The target is a bacterial DinB-like domain-containing protein.

Target sequence: MVEQVQIDELKEKMALERGRLLSVLESLPETDADTPRKSGDWSAKQQMSHLCEMESAYRAWVERALAEDGASLDGVGGEPVAIPLERAHLHSASEHVAQMRRQRGETLAVIERMRPTDYDRTATSSVFGTLTVMQWLRSYYRHDRMHYDQVRGEEPTYNPRFQSGQEPDQRRPSAAG

Starting minibinder sequence: MSRRAFFRQARKFLRLLRRVSPELHRRLRELYREFQENPGKVTLEEVQEEYVLLYQEADAREALRRRR

Co-folded model of the target and the binder:
Amino acid sequence: MVEQVQIDELKEKMALERGRLLSVLESLPETDADTPRKSGDWSAKQQMSHLCEMESAYRAWVERALAEDGASLDGVGGEPVAIPLERAHLHSASEHVAQMRRQRGETLAVIERMRPTDYDRTATSSVFGTLTVMQWLRSYYRHDRMHYDQVRGEEPTYNPRFQSGQEPDQRRPSAAG
Amino acid sequence: MSRRAFFRQARKFLRLLRRVSPELHRRLRELYREFQENPGKVTLEEVQEEYVLLYQEADAREALRRRR
């Protein structure tokens, strides 16, 4: 059963990672936002569109589990977003940031309606398996962190180890450490 | 989901991922190796959560590539 400290930590990490990401994105010159760092990489604008598309998709999946515990996610997609990935360069960086803020507002509204027992609900994907609502929601801060690294041009690193009680997704200590 | 069941599903994804992003393929393979070799260092939940993100990134990259 998910504990309140885990719920609080989820919300804290979501706010932290989104805040850090938006700070970097809001300071990008428009030409940098348009320009991939290397050939074959996404531009920041493409990353922002992808973040919004996944924000919507994860929200739809969580809402499906909230409507029916144990639901199948196969065929469930998010609502179309204002600036989809294939049209990312047709809009300004500030328009992208506005979309990110609107999408996050909708996500936070869903979370505000949730009861603690809702975090234990599950949903199943034929691709991803069965995850709890808490696990699906962790996608938000993990995805923001991944793109924070990507926008800055840093090599994404493996997630840090979490000790019991310090992170909502609780991990076993390393066998070596 | 069991470790065995999860890795059975994940093998199909690794083949697709290799095609669209050798870099992301390497990252996921390293995560799977660590999970298998170091019990308790990486949990199944952590692997599942990372798999979701890498799958969606790869799928979006493939979809965009095909539309160009």

All structures and outcomes below are computational predictions, untested by experiment.

## Variant 1

Q9K + L53V alters the starting binder's Gln9, which grazes target residues 126–128, and Leu53, which packs against the target's Ser139, Arg142 and His143. No appreciable change in stability is predicted, so the starting design remains the running best. Lys9 hydrogen-bonds to the target's Ser126 backbone and Val53 adds Met146, but the binder shifts and loses other contacts, possibly offsetting these gains.

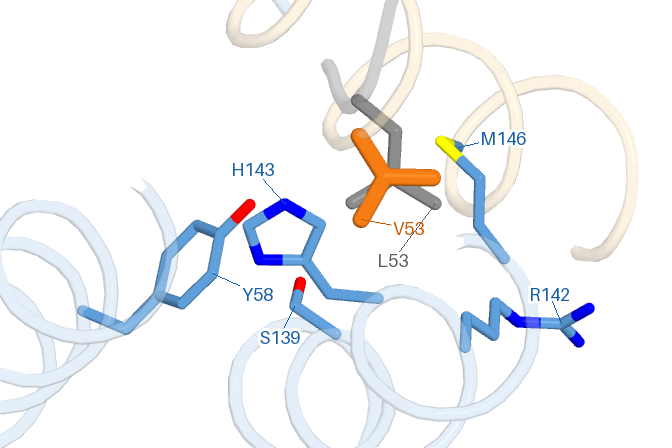
L53V near target Ser139, Arg142, His143 and Met146, with the old side chain gray, the new one orange and target residues blue. Throughout, dashed lines are the polar contacts of just the one model drawn; the description keeps to bonds found in a majority of the models.

## Variant 2

V52E + L53I changes two neighbors in the binder's third helix: Val52, against the target's Tyr58, Phe128 and Trp136, and Leu53, against Ser139, Arg142 and His143. The computed effect is neutral. Glu52 keeps its aromatic partners and hydrogen-bonds to target Tyr58 and Ser139, while Ile53 adds Met146. The new bonds may only repay the cost of partly burying a carboxylate.

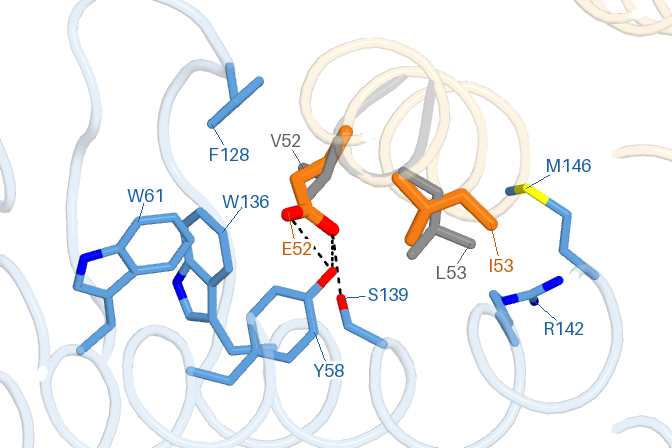
V52E + L53I with target Tyr58, Phe128, Trp136, Ser139 and Met146.

## Variant 3

E46Q + L53W replaces binder Glu46, salt-bridged to the target's Arg161, and Leu53, beside Ser139, Arg142 and His143. The pair is computed to be unfavorable. Gln46 trades the salt bridge for contact with target Phe162, and Trp53 leaves Ser139 for Met146 and Tyr158. The indole may be too large for leucine's site, though either swap could be responsible.

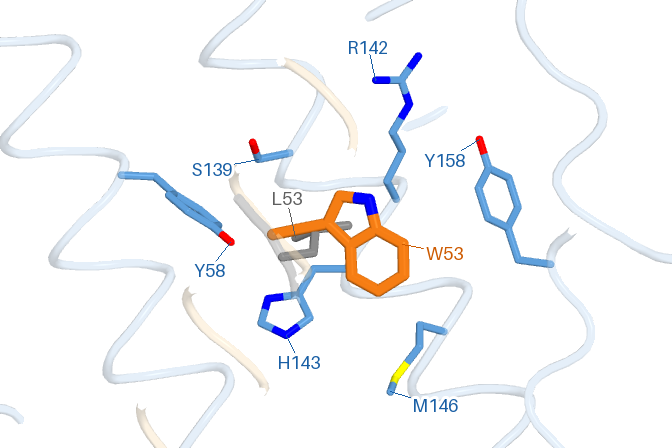
L53W with target Ser139, Arg142, His143, Met146 and Tyr158.

## Variant 4

In Q48M + L64N + R67V, binder Gln48 starts out bonded to the target's Thr130 backbone and touching Leu131. Binder Leu64 rests on Trp42, Leu85 and Glu86, and Arg67 brushes Glu86. These swaps are predicted to destabilize the complex. Met48 cannot make the hydrogen bond, Asn64 retains only target Leu85, and Val67 has no stable partner. Lost polar anchoring and lost hydrophobic packing may both contribute.

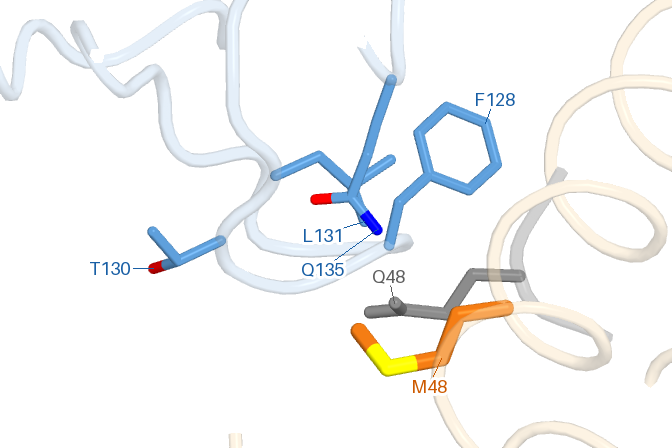
Q48M with target Phe128, Thr130, Leu131 and Gln135.

## Variant 5

E23S + K41E + Q56L involves binder Glu23, near the target's like-charged Glu155; Lys41, which contacts Arg161 and makes a backbone hydrogen bond to it; and Gln56, against Met54 and Phe128. Predicted stability is essentially unchanged. Ser23 removes the repulsion and Leu56 adds target Tyr58 and Trp61. However, Glu41 only skims the target, and binder Val52 and Leu64 each lose an aromatic partner, so the effects may cancel.

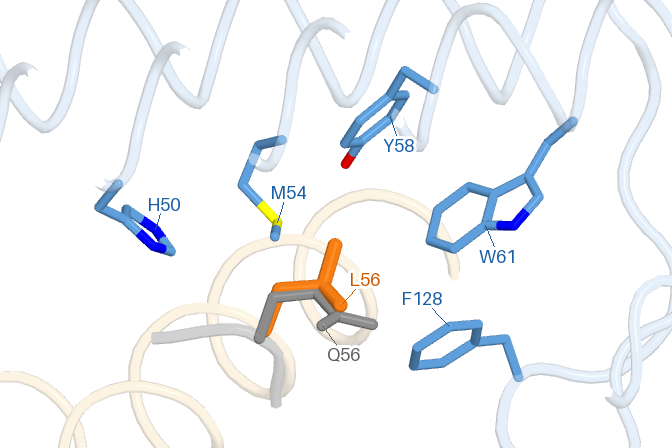
Q56L with target Met54, Tyr58, Trp61 and Phe128.

## Variant 6

P39M + L53T exchanges binder Pro39, a loop residue without a regular partner, and Leu53, on the target's Ser139, Arg142 and His143. The computed result is unfavorable. Met39 also finds no partner, and Thr53 touches only target His143 and Met146. Threonine has valine's shape, so its hydroxyl may be the mismatch, although removing the proline could also loosen the loop.

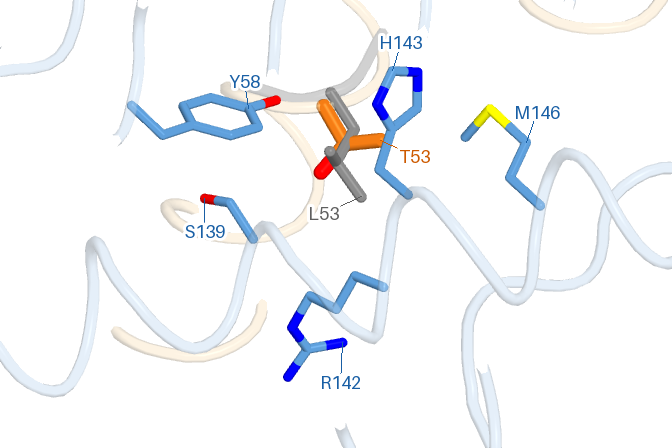
L53T with target Ser139, Arg142, His143 and Met146.

## Variant 7

K41E + L44Y + A63R changes binder Lys41, which lies against the target's Arg161, along with Leu44 and Ala63, neither in sustained contact. The combination is predicted to stabilize the complex and becomes the running best, carrying all three swaps forward.

Glu41 forms a salt bridge with target Arg161 and a backbone-to-backbone hydrogen bond with Phe162. Arg63 pairs with the target's Glu53 and Glu86 and leans on Leu85, while Tyr44 makes no lasting contact. Complementary charges at two separate sites are a plausible cause, but no swap is isolated, and K41E brought no net gain in variant 5.

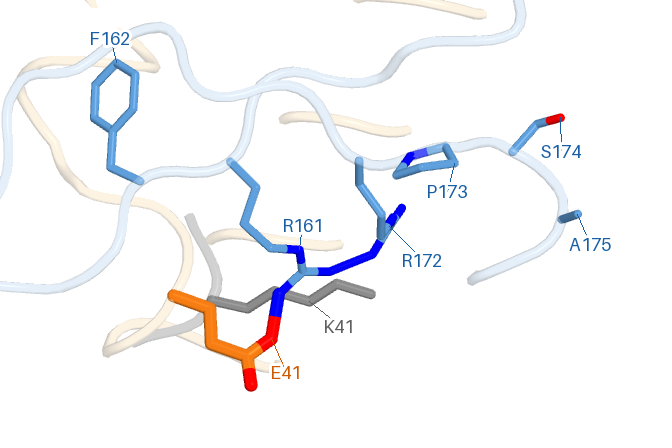
K41E with target Arg161 and Phe162.

## Variant 8

R27Q + E41S + L53F replaces binder Arg27, on the target's Pro156; Glu41, bonded to Arg161 and Phe162; and Leu53, now touching Ser139, Arg142, His143 and Met146. Relative to the running best, the set is computed to be unfavorable. Gln27 loosens its contact, Ser41 forfeits both bonds, and Phe53 loses target Ser139, as tryptophan did. A detached loop and an ill-fitting ring are both likely contributors.

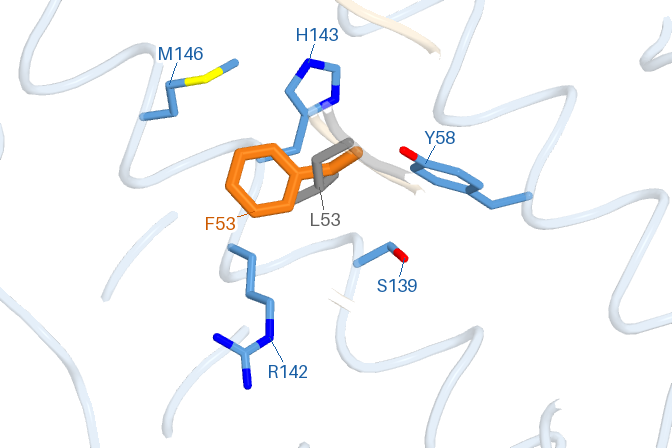
L53F with target Ser139, Arg142, His143 and Met146.

## Variant 9

L31I + E57D alters binder Leu31, lightly touching the target's Pro160, and Glu57, which packs on Trp42 and hydrogen-bonds to His50 and His147. The prediction is a destabilized complex. Ile31 loses contact, and Asp57 touches target Trp42 and Met146 but bonds to neither histidine. In this pose, the shorter side chain apparently falls short of them.

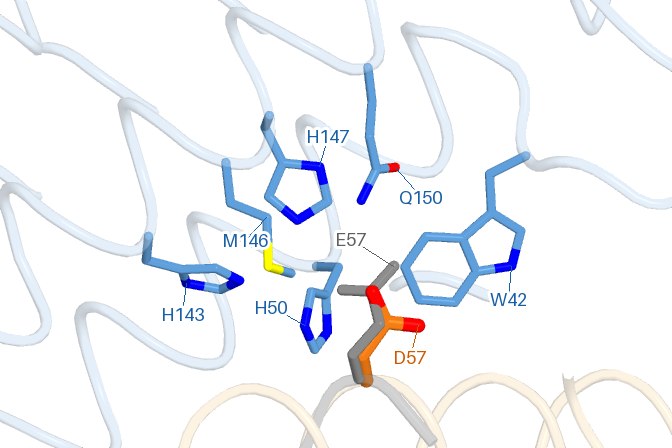
E57D with target Trp42, His50, Met146 and His147.

## Variant 10

E23N + L31A + E41D affects binder Glu23, beside the target's Glu155 and Pro156; Leu31, grazing Pro160; and Glu41, bonded to Arg161 and Phe162. Together they are computed to be unfavorable. Asn23 relieves the charge repulsion and Ala31 settles against target Pro160, but Asp41 loses both of glutamate's bonds. Negative charge alone seems insufficient to hold this loop against the target.

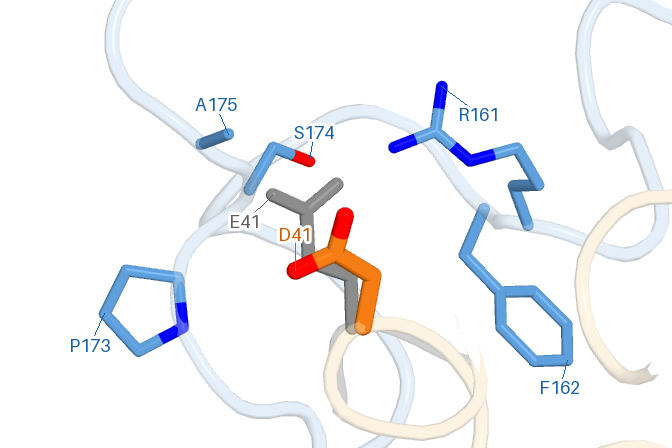
E41D with target Arg161 and Phe162.

## Variant 11

V42K + L64S swaps binder Val42, in marginal contact with the target's Phe162, and Leu64, seated on Trp42, Leu85 and Glu86. This variant is predicted to destabilize the complex. Lys42 brings a positive charge next to target Arg161, and Ser64 hardly reaches Trp42 or Leu85. Serine is probably too small and polar to cover that patch, and the lysine may add repulsion.

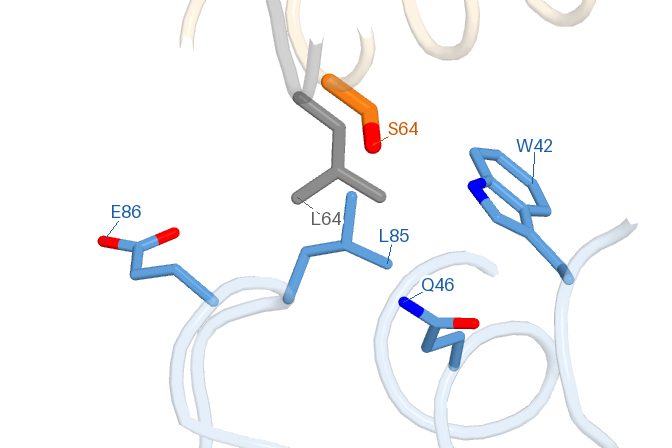
L64S with target Trp42, Leu85 and Glu86.

## Variant 12

E30R + L53I + E57D changes binder Glu30, which has no consistent partner; Leu53, on the target's Ser139, Arg142, His143 and Met146; and Glu57, contacting Trp42, His50 and His147. The net computed effect is negligible. Arg30 pairs with target Glu155, and Ile53 keeps all of leucine's partners. Here Asp57 hydrogen-bonds to target His50, His143, His147 and Gln150. The contrast with variant 9 suggests that aspartate is tolerated when it reaches the histidines.

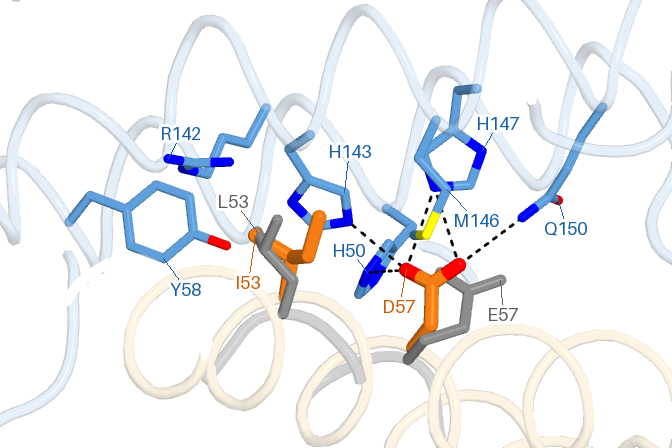
E57D + L53I with target His50, His143, Met146, His147 and Gln150.

## Variant 13

Q9W + E30R + L64I replaces binder Gln9, now bonded to the target's Ser126 backbone; the unengaged Glu30; and Leu64, on Trp42, Leu85 and Glu86. The calculation finds the combination unfavorable. Trp9 loses the hydrogen bond, Arg30 finds no partner this time, and Ile64 no longer packs on target Trp42. Side-chain shape may therefore matter at position 64, although the bond lost at position 9 is another candidate.

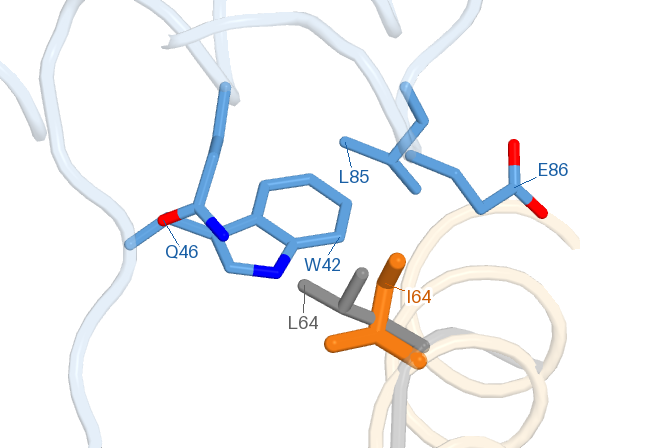
L64I with target Trp42, Leu85 and Glu86.

## Variant 14

E46I + L53V changes binder Glu46, which now touches the target's Arg161 and Phe162 and bonds to the latter's backbone, and Leu53, on Ser139, Arg142, His143 and Met146. The pair is computed to be favorable, and both swaps enter the running best.

Ile46 packs among target Pro160, Phe162 and Pro168, a nonpolar surface suited to an aliphatic side chain. Val53 keeps all of leucine's partners. Since L53V accompanied no gain in variant 1, Ile46 is the likelier contributor, but neither swap is tested alone.

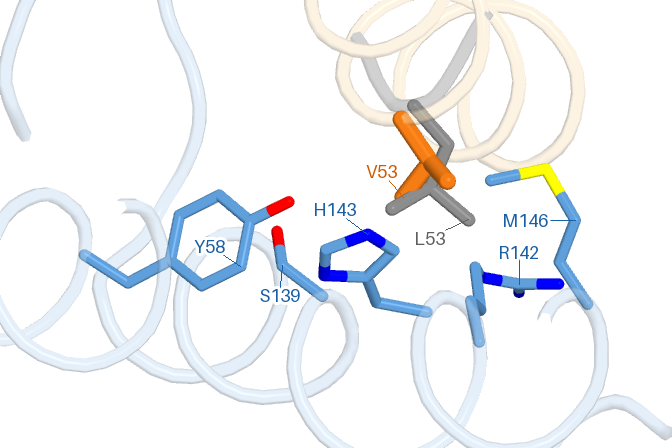
L53V with target Ser139, Arg142, His143 and Met146.

## Variant 15

E23S + L31I replaces binder Glu23, near the target's Glu155, and Leu31, now packed on Pro160. The complex is predicted to be about as stable as the running best. Ser23 removes the like-charge pairing, and Ile31 loses its target contact. Either the effects cancel or both positions matter little.

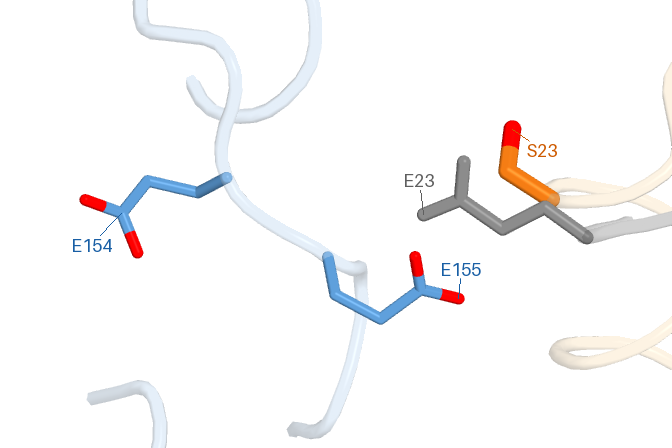
E23S with target Glu154 and Glu155.

## Variant 16

E30R + I46E + L64F alters binder Glu30, still without a partner; Ile46, among the target's Pro160, Phe162 and Pro168; and Leu64, on Trp42, Leu85 and Glu86. Destabilization of the complex is predicted. Arg30 skims target Thr157 and Tyr158, Glu46 gives up the nonpolar cluster, and Phe64 misses Trp42. The packing lost at positions 46 and 64 plausibly explains the result.

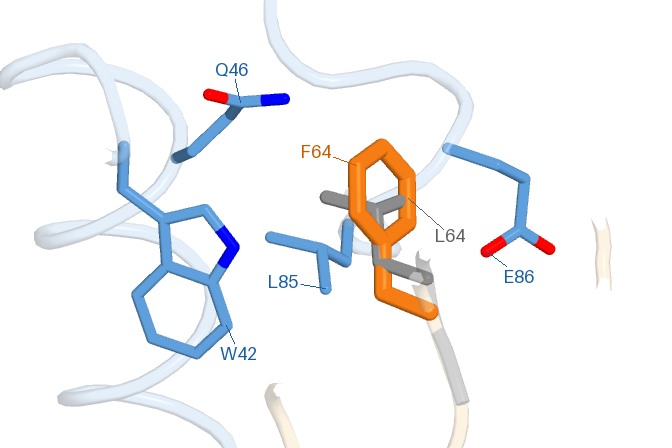
L64F with target Trp42, Leu85 and Glu86.

## Variant 17

R27Q + E34A changes binder Arg27, against the target's Pro156, and Glu34, just brushing Asn159. The computed outcome is neutral, and neither swap is kept. Gln27 preserves the proline contact and Ala34 touches target Tyr158, suggesting that neither original charge is essential.

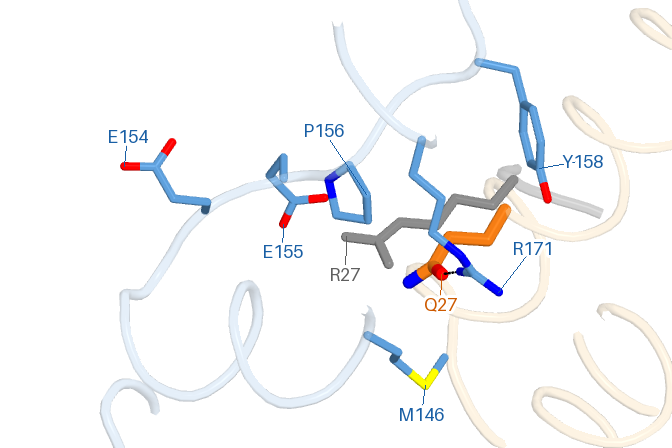
R27Q with target Glu155, Pro156 and Tyr158.

## Final design

The overall best is variant 14, carrying K41E + L44Y + E46I + L53V + A63R. It is computed to be far more favorable than the starting design, with a confidently predicted interface.

Final sequence: MSRRAFFRQARKFLRLLRRVSPELHRRLRELYREFQENPGEVTYEIVQEEYVVLYQEADARERLRRRR

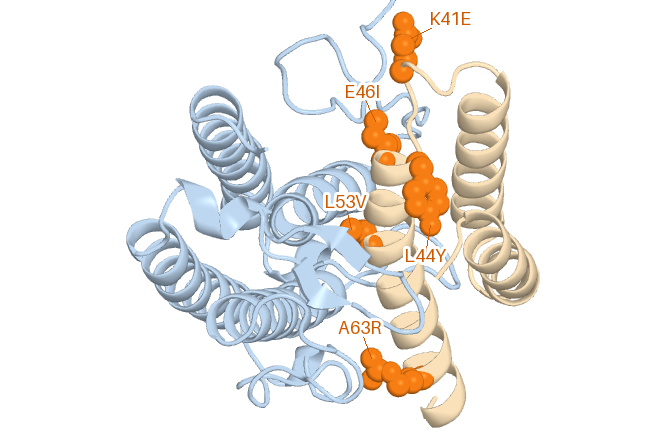
The final complex, with the target pale blue, the binder pale orange and side chains that differ from the start shown as orange spheres.

## What the predictions favor

The binder's third helix carries most of the interface. The predictions favor valine, leucine or isoleucine at binder position 53, against the target's Ser139, Arg142, His143 and Met146, and isoleucine at 46, against Pro160, Phe162 and Pro168. They favor leucine at 64, over target Trp42 and Leu85; every replacement there appears in an unfavorable variant. Binder Tyr51, Val52 and Tyr55 cover target Phe128, although glutamate is tolerated at 52.

Among polar contacts, the predictions favor a carboxylate at binder position 57 that reaches target His50 and His147, more reliably glutamate. They also favor Arg63 facing the target's Glu53, and Gln48 bonding to the Thr130 backbone. Binder Glu49 and Glu50, never varied, complement target Arg142. In the preceding loop, glutamate is preferred at 41, where the final model retains the backbone bond to target Phe162 but not the Arg161 salt bridge.

The predictions argue against aromatic residues or threonine at binder position 53, serine or aspartate at 41, and a return to glutamate at 46. Swaps in the second helix bring no computed gain. Because every variant combines swaps, these preferences remain inferences from recurring patterns.